Fitting a minibinder to a DinB-like protein

A surface that mixes charged side chains, exposed backbone and small hydrophobic patches poses a chemical problem. A binder has to cover the greasy parts while replacing the hydrogen bonds that the polar parts would otherwise make with water. The target here, a bacterial DinB-like domain-containing protein, presents such a surface across several helices and loops. All structures are computer models, and every effect on binding is predicted from them rather than measured.

The target sequence: MVTTQPSSTNAWTDFLEHFRETLATASPRLRAISESQSVIPKAEGKWSSKEIVGHLIDSAANNHQRFVRAQFSDELVFAGYEPNEWIRVQHYMDEPWADLVQLWQLYNQHILHLMSFVPTETRTKLRSKHNLHQIASDTISENDAVTLDYFMRDYLDHMKKHLGQILA

The starting binder, 84 residues long: GNYDDPSDDDMGPLGRPKTPEEKRLYKMFIAIAIAIVKIEKMLDKMEKENANSALLATIRAMKRLLMAFLRFIIRLRRRVLGQR

Here is the predicted structure of the unmutated complex.
């Protein structure tokens, strides 16, 4: 069977558009949440909206660097981090909600930009050495080879999960 | 889960309150936050109904005081729970 090479409808182009739409749709809805609403926990002992956005900023900071570093190595092996410790030391609860939403939005616009320039060969290269079983949102076996493509899609899936906790 | 995403038990840097002091601070935190939200809704309604500007200013001042107290309670809870 012969397949045509689509440029405008391929899976990667669709993913990048979905990421852009996710940011564009979520941003005004997040800004509509008031400062006082942003600090109320979703349930007893759970993160507030402000803490969830803080976690998404920390996720952006860590994964931005991972996506850059992945382009200079054959491996996908990265240090993890402790989300509650990171939220604690960042003092997100002491920052204005509007500023955190803006930082989250702009940082992810940059990450989307970065993803769009990753060469296809680099994105799709199969990598047998990784620790995604420890750091990725979705379950994955240590013994399965993975791609940077998979890891970048996992990043958006994780973001959408947390946006759902805020915007349900 | 994975190391970068907390489990349900680890979601929330202040965690569930355990001691009587922590439970009292949590209740106070929630009560103050809810009161501010109710005041915000009242202000929105009053502005739509063209309420007296002096009354609006008074209610906004009360909101600002409650916001300052909320910030204080957030920091106090962090100290009691061992947050830095």

The binder meets the target with a long N-terminal loop and two helices. Each mutant is made from the best design so far and compared with it, and every edit is to the binder.

The first mutant carries Arg16Lys in the loop, where arginine only grazes target Glu44 and Gly45. The modelled interface improves, and the edit is kept. Lysine rests against target Glu44, perhaps because its smaller charged tip fits more easily beside that acidic residue.

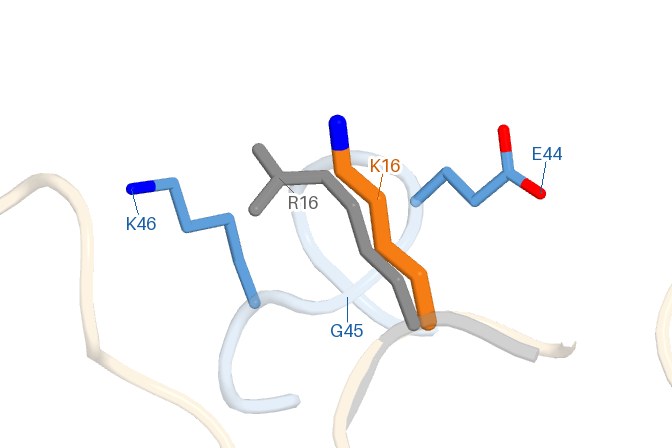
Arg16Lys beside target Glu44, Gly45 and Lys46, with the old side chain gray, the new one orange and target residues blue. In every panel, a dashed line is a polar contact in that particular model; the text follows the consensus of the predictions, so the two can differ.

Next come Gly15Glu in the loop and Val37Thr in the first helix. The glycine brushes target Gly45, while the valine lies against target Ser36 and Gln37. Predicted affinity decreases, so both edits are dropped. Threonine hydrogen-bonds to Ser36, but glutamate finds no steady partner, and the binder's packing around target Glu44 is lost. Repulsion between the acids may contribute.

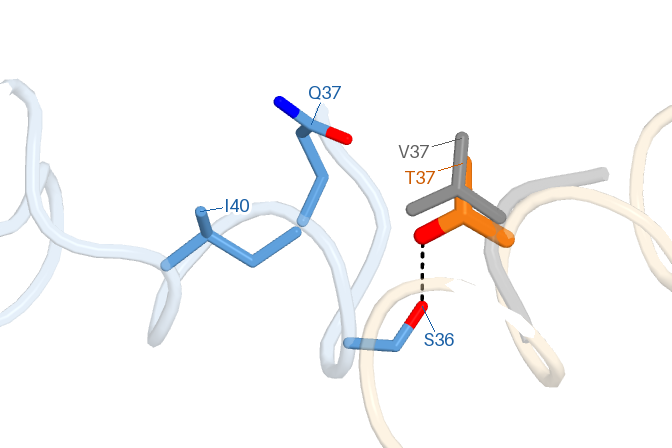
Val37Thr with target Ser36, Gln37 and Ile40.

Ile34Leu and Leu70Gln alter one helix each. The isoleucine hardly reaches target Ile40, and Leu70 sits against target Ser36. The pair is predicted to be severely damaging and is discarded. No reliable bound arrangement emerges, so there are no contacts to interpret. A polar glutamine might disturb helix packing, but either edit could be responsible.

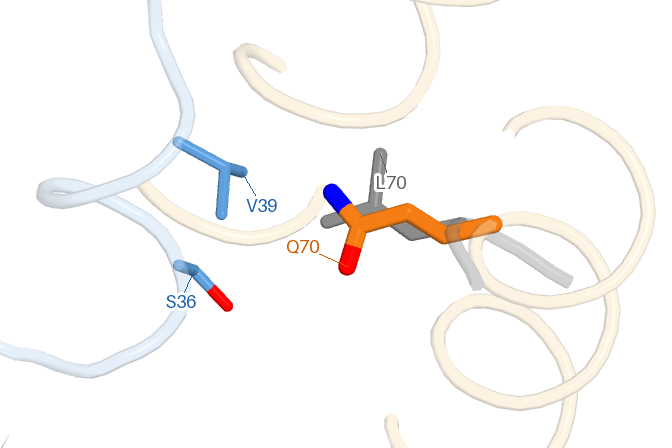
Leu70Gln with target Ser36 and Val39.

Tyr3Ile changes a loop residue that shares a backbone hydrogen bond with target Gln134, and Ile74Met changes a second-helix residue touching target Val39 and Met93. Predicted binding is weaker, and neither stays. Ile3 preserves the backbone bond, while Met74 retains Met93 but loses Val39. A flexible, unbranched chain may fill that hydrophobic patch less well.

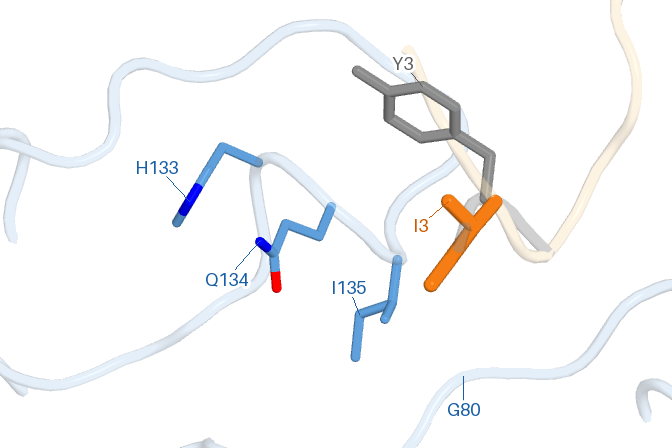
Tyr3Ile with target Gly80, His133, Gln134 and Ile135.

Gly12Asp replaces a loop glycine that skims target Gly45, Lys46, Trp47 and Asn84, while Val37Ala trims the side chain lying on target Ser36 and Gln37. The modelled interface deteriorates, and the pair is set aside. Asp12 gains a backbone hydrogen bond to Asn84, but alanine scarcely reaches the target helix. The lost packing plausibly outweighs the new bond.

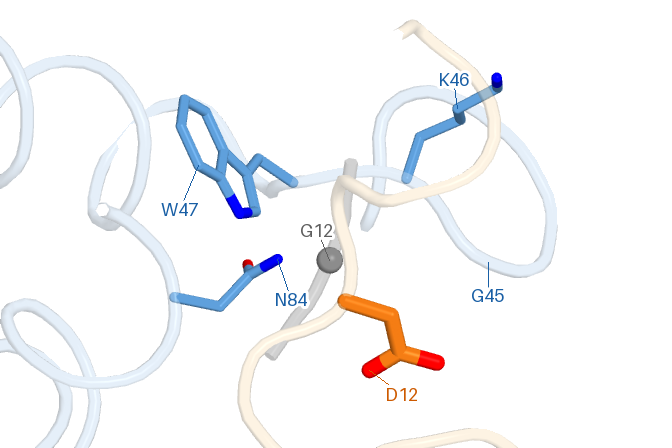
Gly12Asp with target Gly45, Lys46, Trp47 and Asn84.

Asp4Tyr and Met11Glu both fall in the loop. The aspartate forms a salt bridge with target Arg66, bonds to the backbone of target Tyr81 and touches target Ile135; the methionine makes only glancing contacts around target Trp47 and Asn84. Predicted affinity increases, and both edits go forward. Tyrosine trades the polar bonds for packing against target Gly80, Tyr81 and Ile135, while the Glu11 backbone bonds to Asn84. This mutant alone cannot say which change helps.

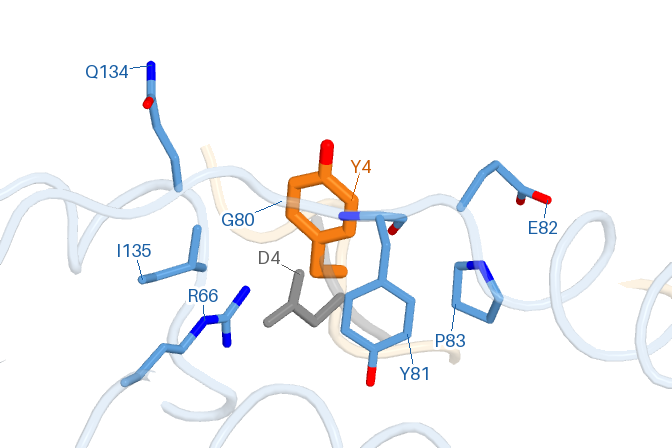
Asp4Tyr with target Arg66, Gly80, Tyr81 and Ile135.

Gly12Ala adds a methyl group where the loop now bonds to the backbone of target Gly45, and Met67Leu replaces a second-helix contact with target Glu35. Together they are expected to reduce affinity and are not retained. Alanine keeps the bond and touches target Lys46 and Trp47, but leucine nearly loses Glu35, and binder Tyr4 slips off target Tyr81. Either loss could matter.

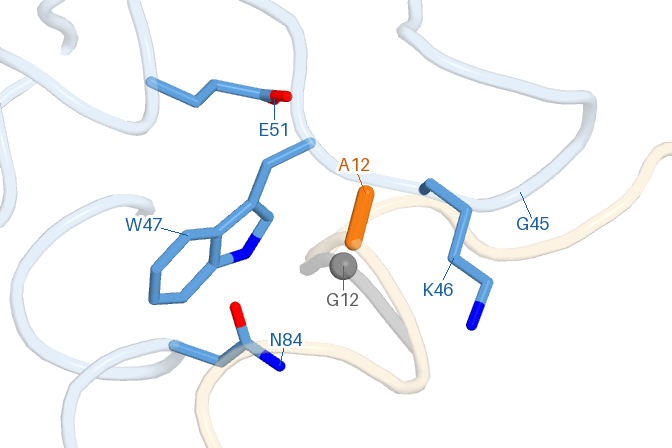
Gly12Ala with target Gly45, Lys46 and Trp47.

Asp9Gln is paired with Phe29Ile. The loop aspartate bonds through its backbone to target Lys46, and the first-helix phenylalanine covers target Val39 and Pro41. Predicted binding is far weaker, so the pair is rejected. The binder cannot be placed with confidence. Removing a broad ring from a hydrophobic patch is a plausible cause, though an unproven one.

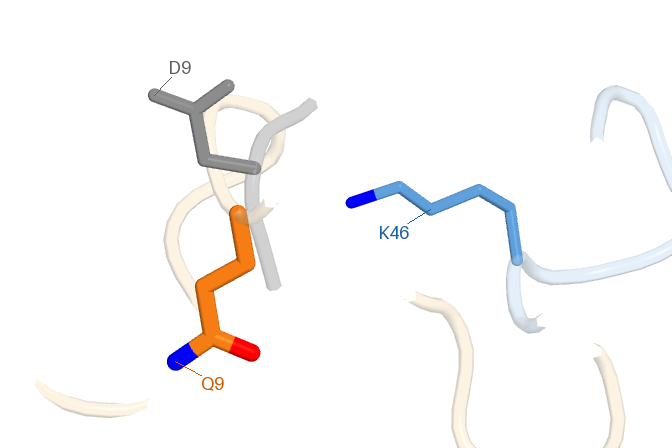
Asp9Gln near target Lys46, with the mutant laid onto the earlier design's pose.

Gly12Ile and Pro13Gln change loop neighbours: the glycine bonded to target Gly45, and a proline nestled against target Glu51, Asn84 and Ile87. The modelled interface deteriorates sharply, and both are dropped. The binder shifts, Gln13 takes over the Gly45 bond, and isoleucine makes little contact. Replacing a flexible glycine and a rigid proline together probably reshapes the loop.

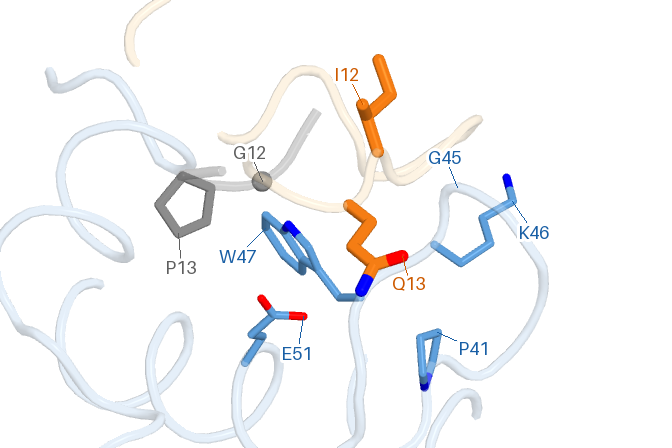
Pro13Gln and Gly12Ile near target Gly45, Trp47 and Glu51, with the old binder laid onto the new pose.

Tyr4Asp removes the ring lying on target Gly80, Tyr81 and Ile135. Predicted affinity is about unchanged, so tyrosine stays. Aspartate recovers its bonds to target Arg66 and Tyr81, apparently an even trade here. Because binder Glu11 is present in both designs, this suggests that Met11Glu supplied the earlier gain.

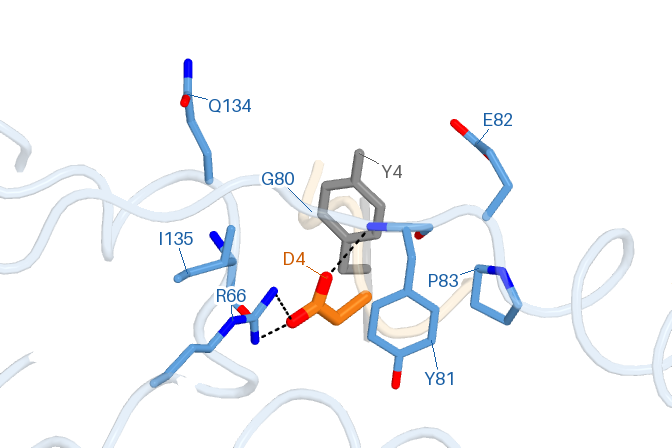
Tyr4Asp with target Arg66, Gly80, Tyr81 and Ile135.

Asp5Tyr replaces a loop residue that hydrogen-bonds to target Ser137 and pairs with target Lys161, while Gly15Asn adds a side chain where the loop brushes target Gly45. The combination is predicted to be advantageous and becomes the best design so far. Tyrosine lies against target Ala136 and Ser137. Asparagine touches target Pro41 and bonds to target Glu51 and the backbones of target Gly45 and Lys46. A neutral amide can donate hydrogen bonds that the earlier glutamate side chain could not, which may suit this spot, although the tyrosine could also account for the gain.

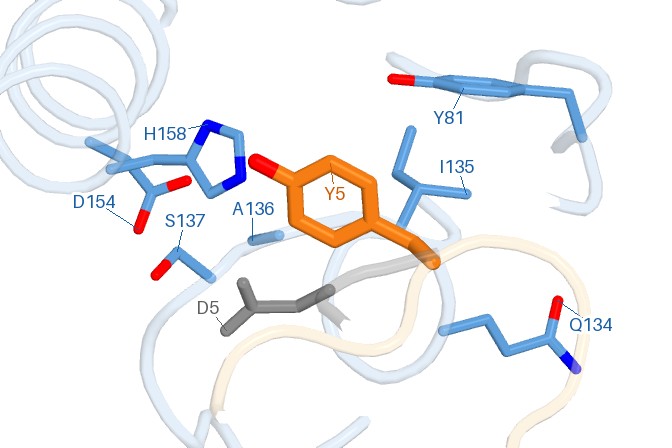
Asp5Tyr near target Ile135, Ala136, Ser137 and His158, with the old binder laid onto the new pose.

Tyr3Phe takes the hydroxyl from a ring now only loosely touching target Tyr81, His133 and Gln134. Alongside it, Glu11Ser shortens a residue whose backbone bonds to target Trp47 and Asn84. The pair is predicted to be tolerated, with no clear gain, and is not adopted. Phenylalanine remains loosely engaged and serine keeps the backbone bonds, suggesting that position 11 does not need a charge.

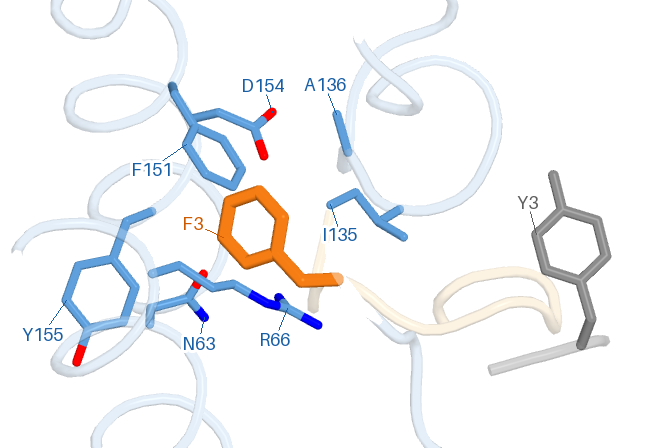
Tyr3Phe near target Asn63, Arg66 and Ile135, with the old binder laid onto the new pose.

Arg78Leu, in the second helix, replaces an arginine that leans on and hydrogen-bonds to target His91. Predicted binding is much the same, and arginine is retained. Leucine merely grazes target Met93 and Asp94, so the His91 contact seems to contribute little.

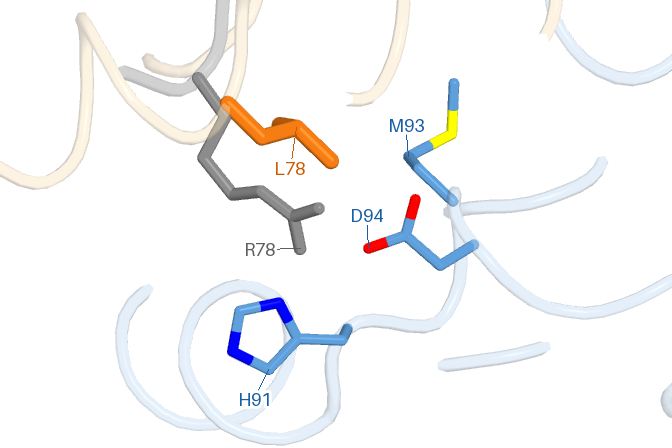
Arg78Leu with target His91, Met93 and Asp94.

Tyr4Asp now appears in a loop carrying Tyr5 and Asn15, where Tyr4 touches target Gly80, Gln134 and Ile135. The modelled interface improves, and aspartate is kept. It again bonds to target Arg66 and Tyr81, while binder Asn2 and Tyr3 gain hydrogen bonds to the target backbone, although binder Asp10 loses contacts. The same edit was neutral before, so its value evidently depends on the rest of the loop. Perhaps an acid fits better here once the adjacent Asp5 is gone.

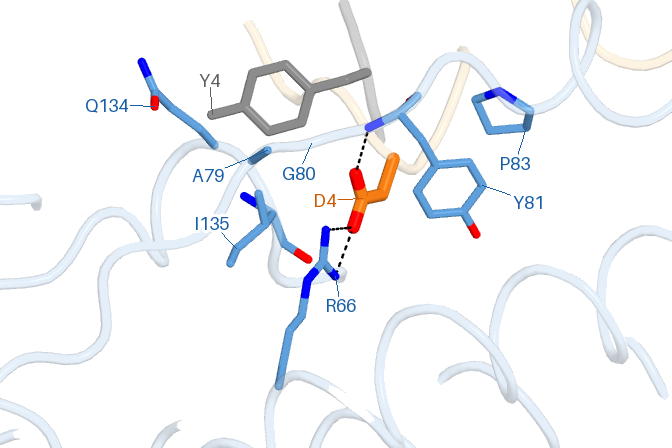
Tyr4Asp with target Arg66, Tyr81, Gln134 and Ile135.

Pro13Gly and Asn15Gly remove a proline resting on target Asn84 and the amide bonded to target Lys46 and Glu51. Predicted affinity decreases steeply, and neither edit survives. Both glycines make backbone hydrogen bonds, but the asparagine's side-chain bonds vanish and nearby loop contacts rearrange. A floppier loop probably also costs more to order on binding.

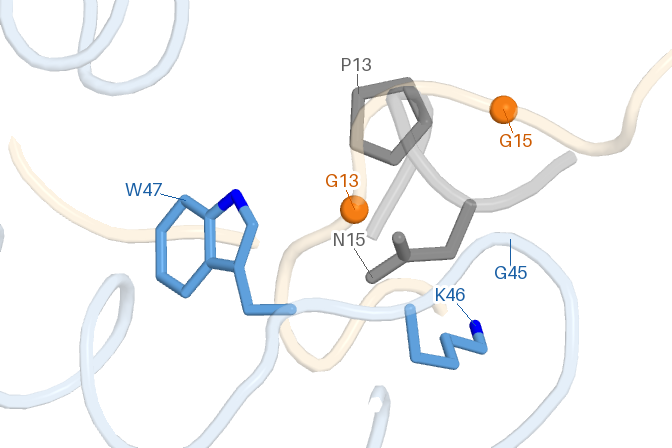
Asn15Gly and Pro13Gly near target Gly45, Lys46 and Trp47, with the old binder laid onto the new pose.

Ile74Val takes one carbon from the side chain spanning target Val39 and Met93. This is expected to reduce affinity, so isoleucine stays. Valine holds Met93 but loses Val39, just as methionine did. With no accompanying edit, this is firmer evidence that isoleucine's reach and shape matter.

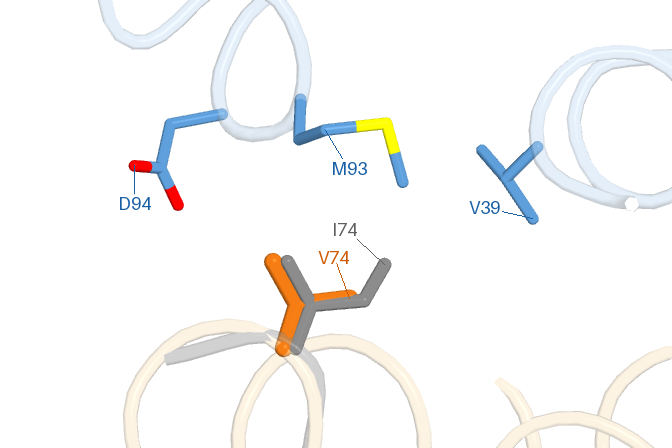
Ile74Val with target Val39, Met93 and Asp94.

Pro6Tyr replaces a loop proline set against target Trp47 and Pro83, and Ile36Val shortens a first-helix contact with target Ser36. Predicted binding is much weaker, and the mutant is discarded. Tyrosine keeps Pro83 but loses Trp47, and valine hardly reaches Ser36. Poorer packing at either site, or the loss of proline's stiffness, may be to blame.

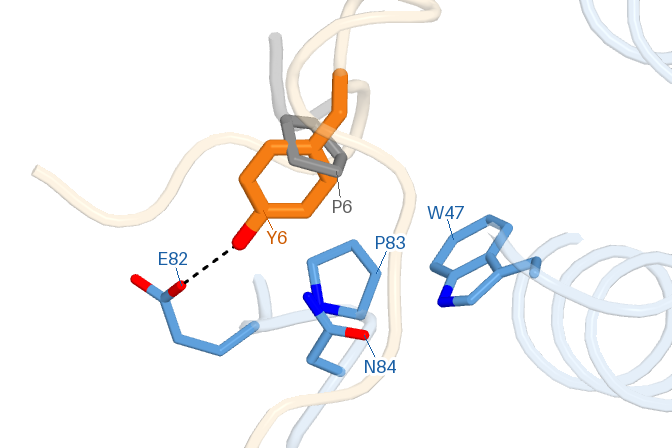
Pro6Tyr with target Trp47, Glu82, Pro83 and Asn84.

The best design overall is the one produced by the second Tyr4Asp mutant. It differs from the start by Asp5Tyr, Met11Glu, Gly15Asn and Arg16Lys, all in the loop. Its interface is modelled with confidence, and its predicted binding is far stronger than that of the starting binder.

The final sequence: GNYDYPSDDDEGPLNKPKTPEEKRLYKMFIAIAIAIVKIEKMLDKMEKENANSALLATIRAMKRLLMAFLRFIIRLRRRVLGQR

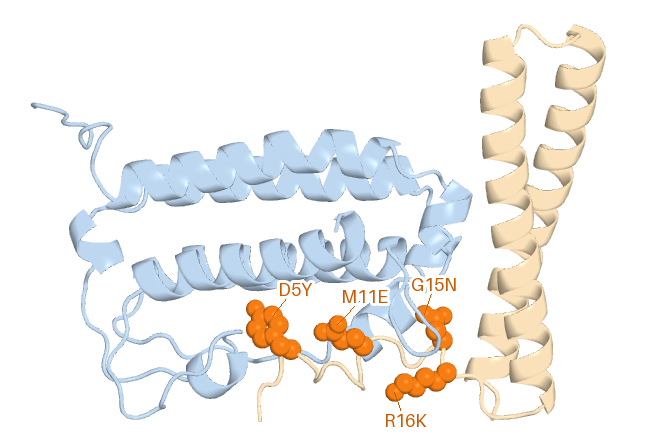
The whole final complex, with the target pale blue, the binder pale orange and side chains that differ from the start as orange spheres.

Against this target, the predictions favor a well-shaped loop rich in hydrogen bonds. They prefer aspartate at binder position 4, facing target Arg66, once the loop also has tyrosine at 5 along target Ile135 to Ser137 and asparagine at 15 beside target Lys46 and Glu51. Lysine is preferred to arginine at 16, while position 11 appears to work mainly through its backbone. Glycine at 12 and prolines at 6 and 13 look worth preserving, though every replacement came with a second edit.

On the helices, the predictions favor hydrophobic side chains large enough to reach the target's Ser36 to Pro41 stretch and Met93. Isoleucine at binder position 74 is the clearest case, with paired edits also pointing to Phe29, Ile36 and Val37, whereas Arg78 appears replaceable. The changes to avoid are shrinking those hydrophobic contacts, adding bulk at position 12, and stripping the loop of the prolines and the hydrogen-bonding amide that seem to hold it against the target.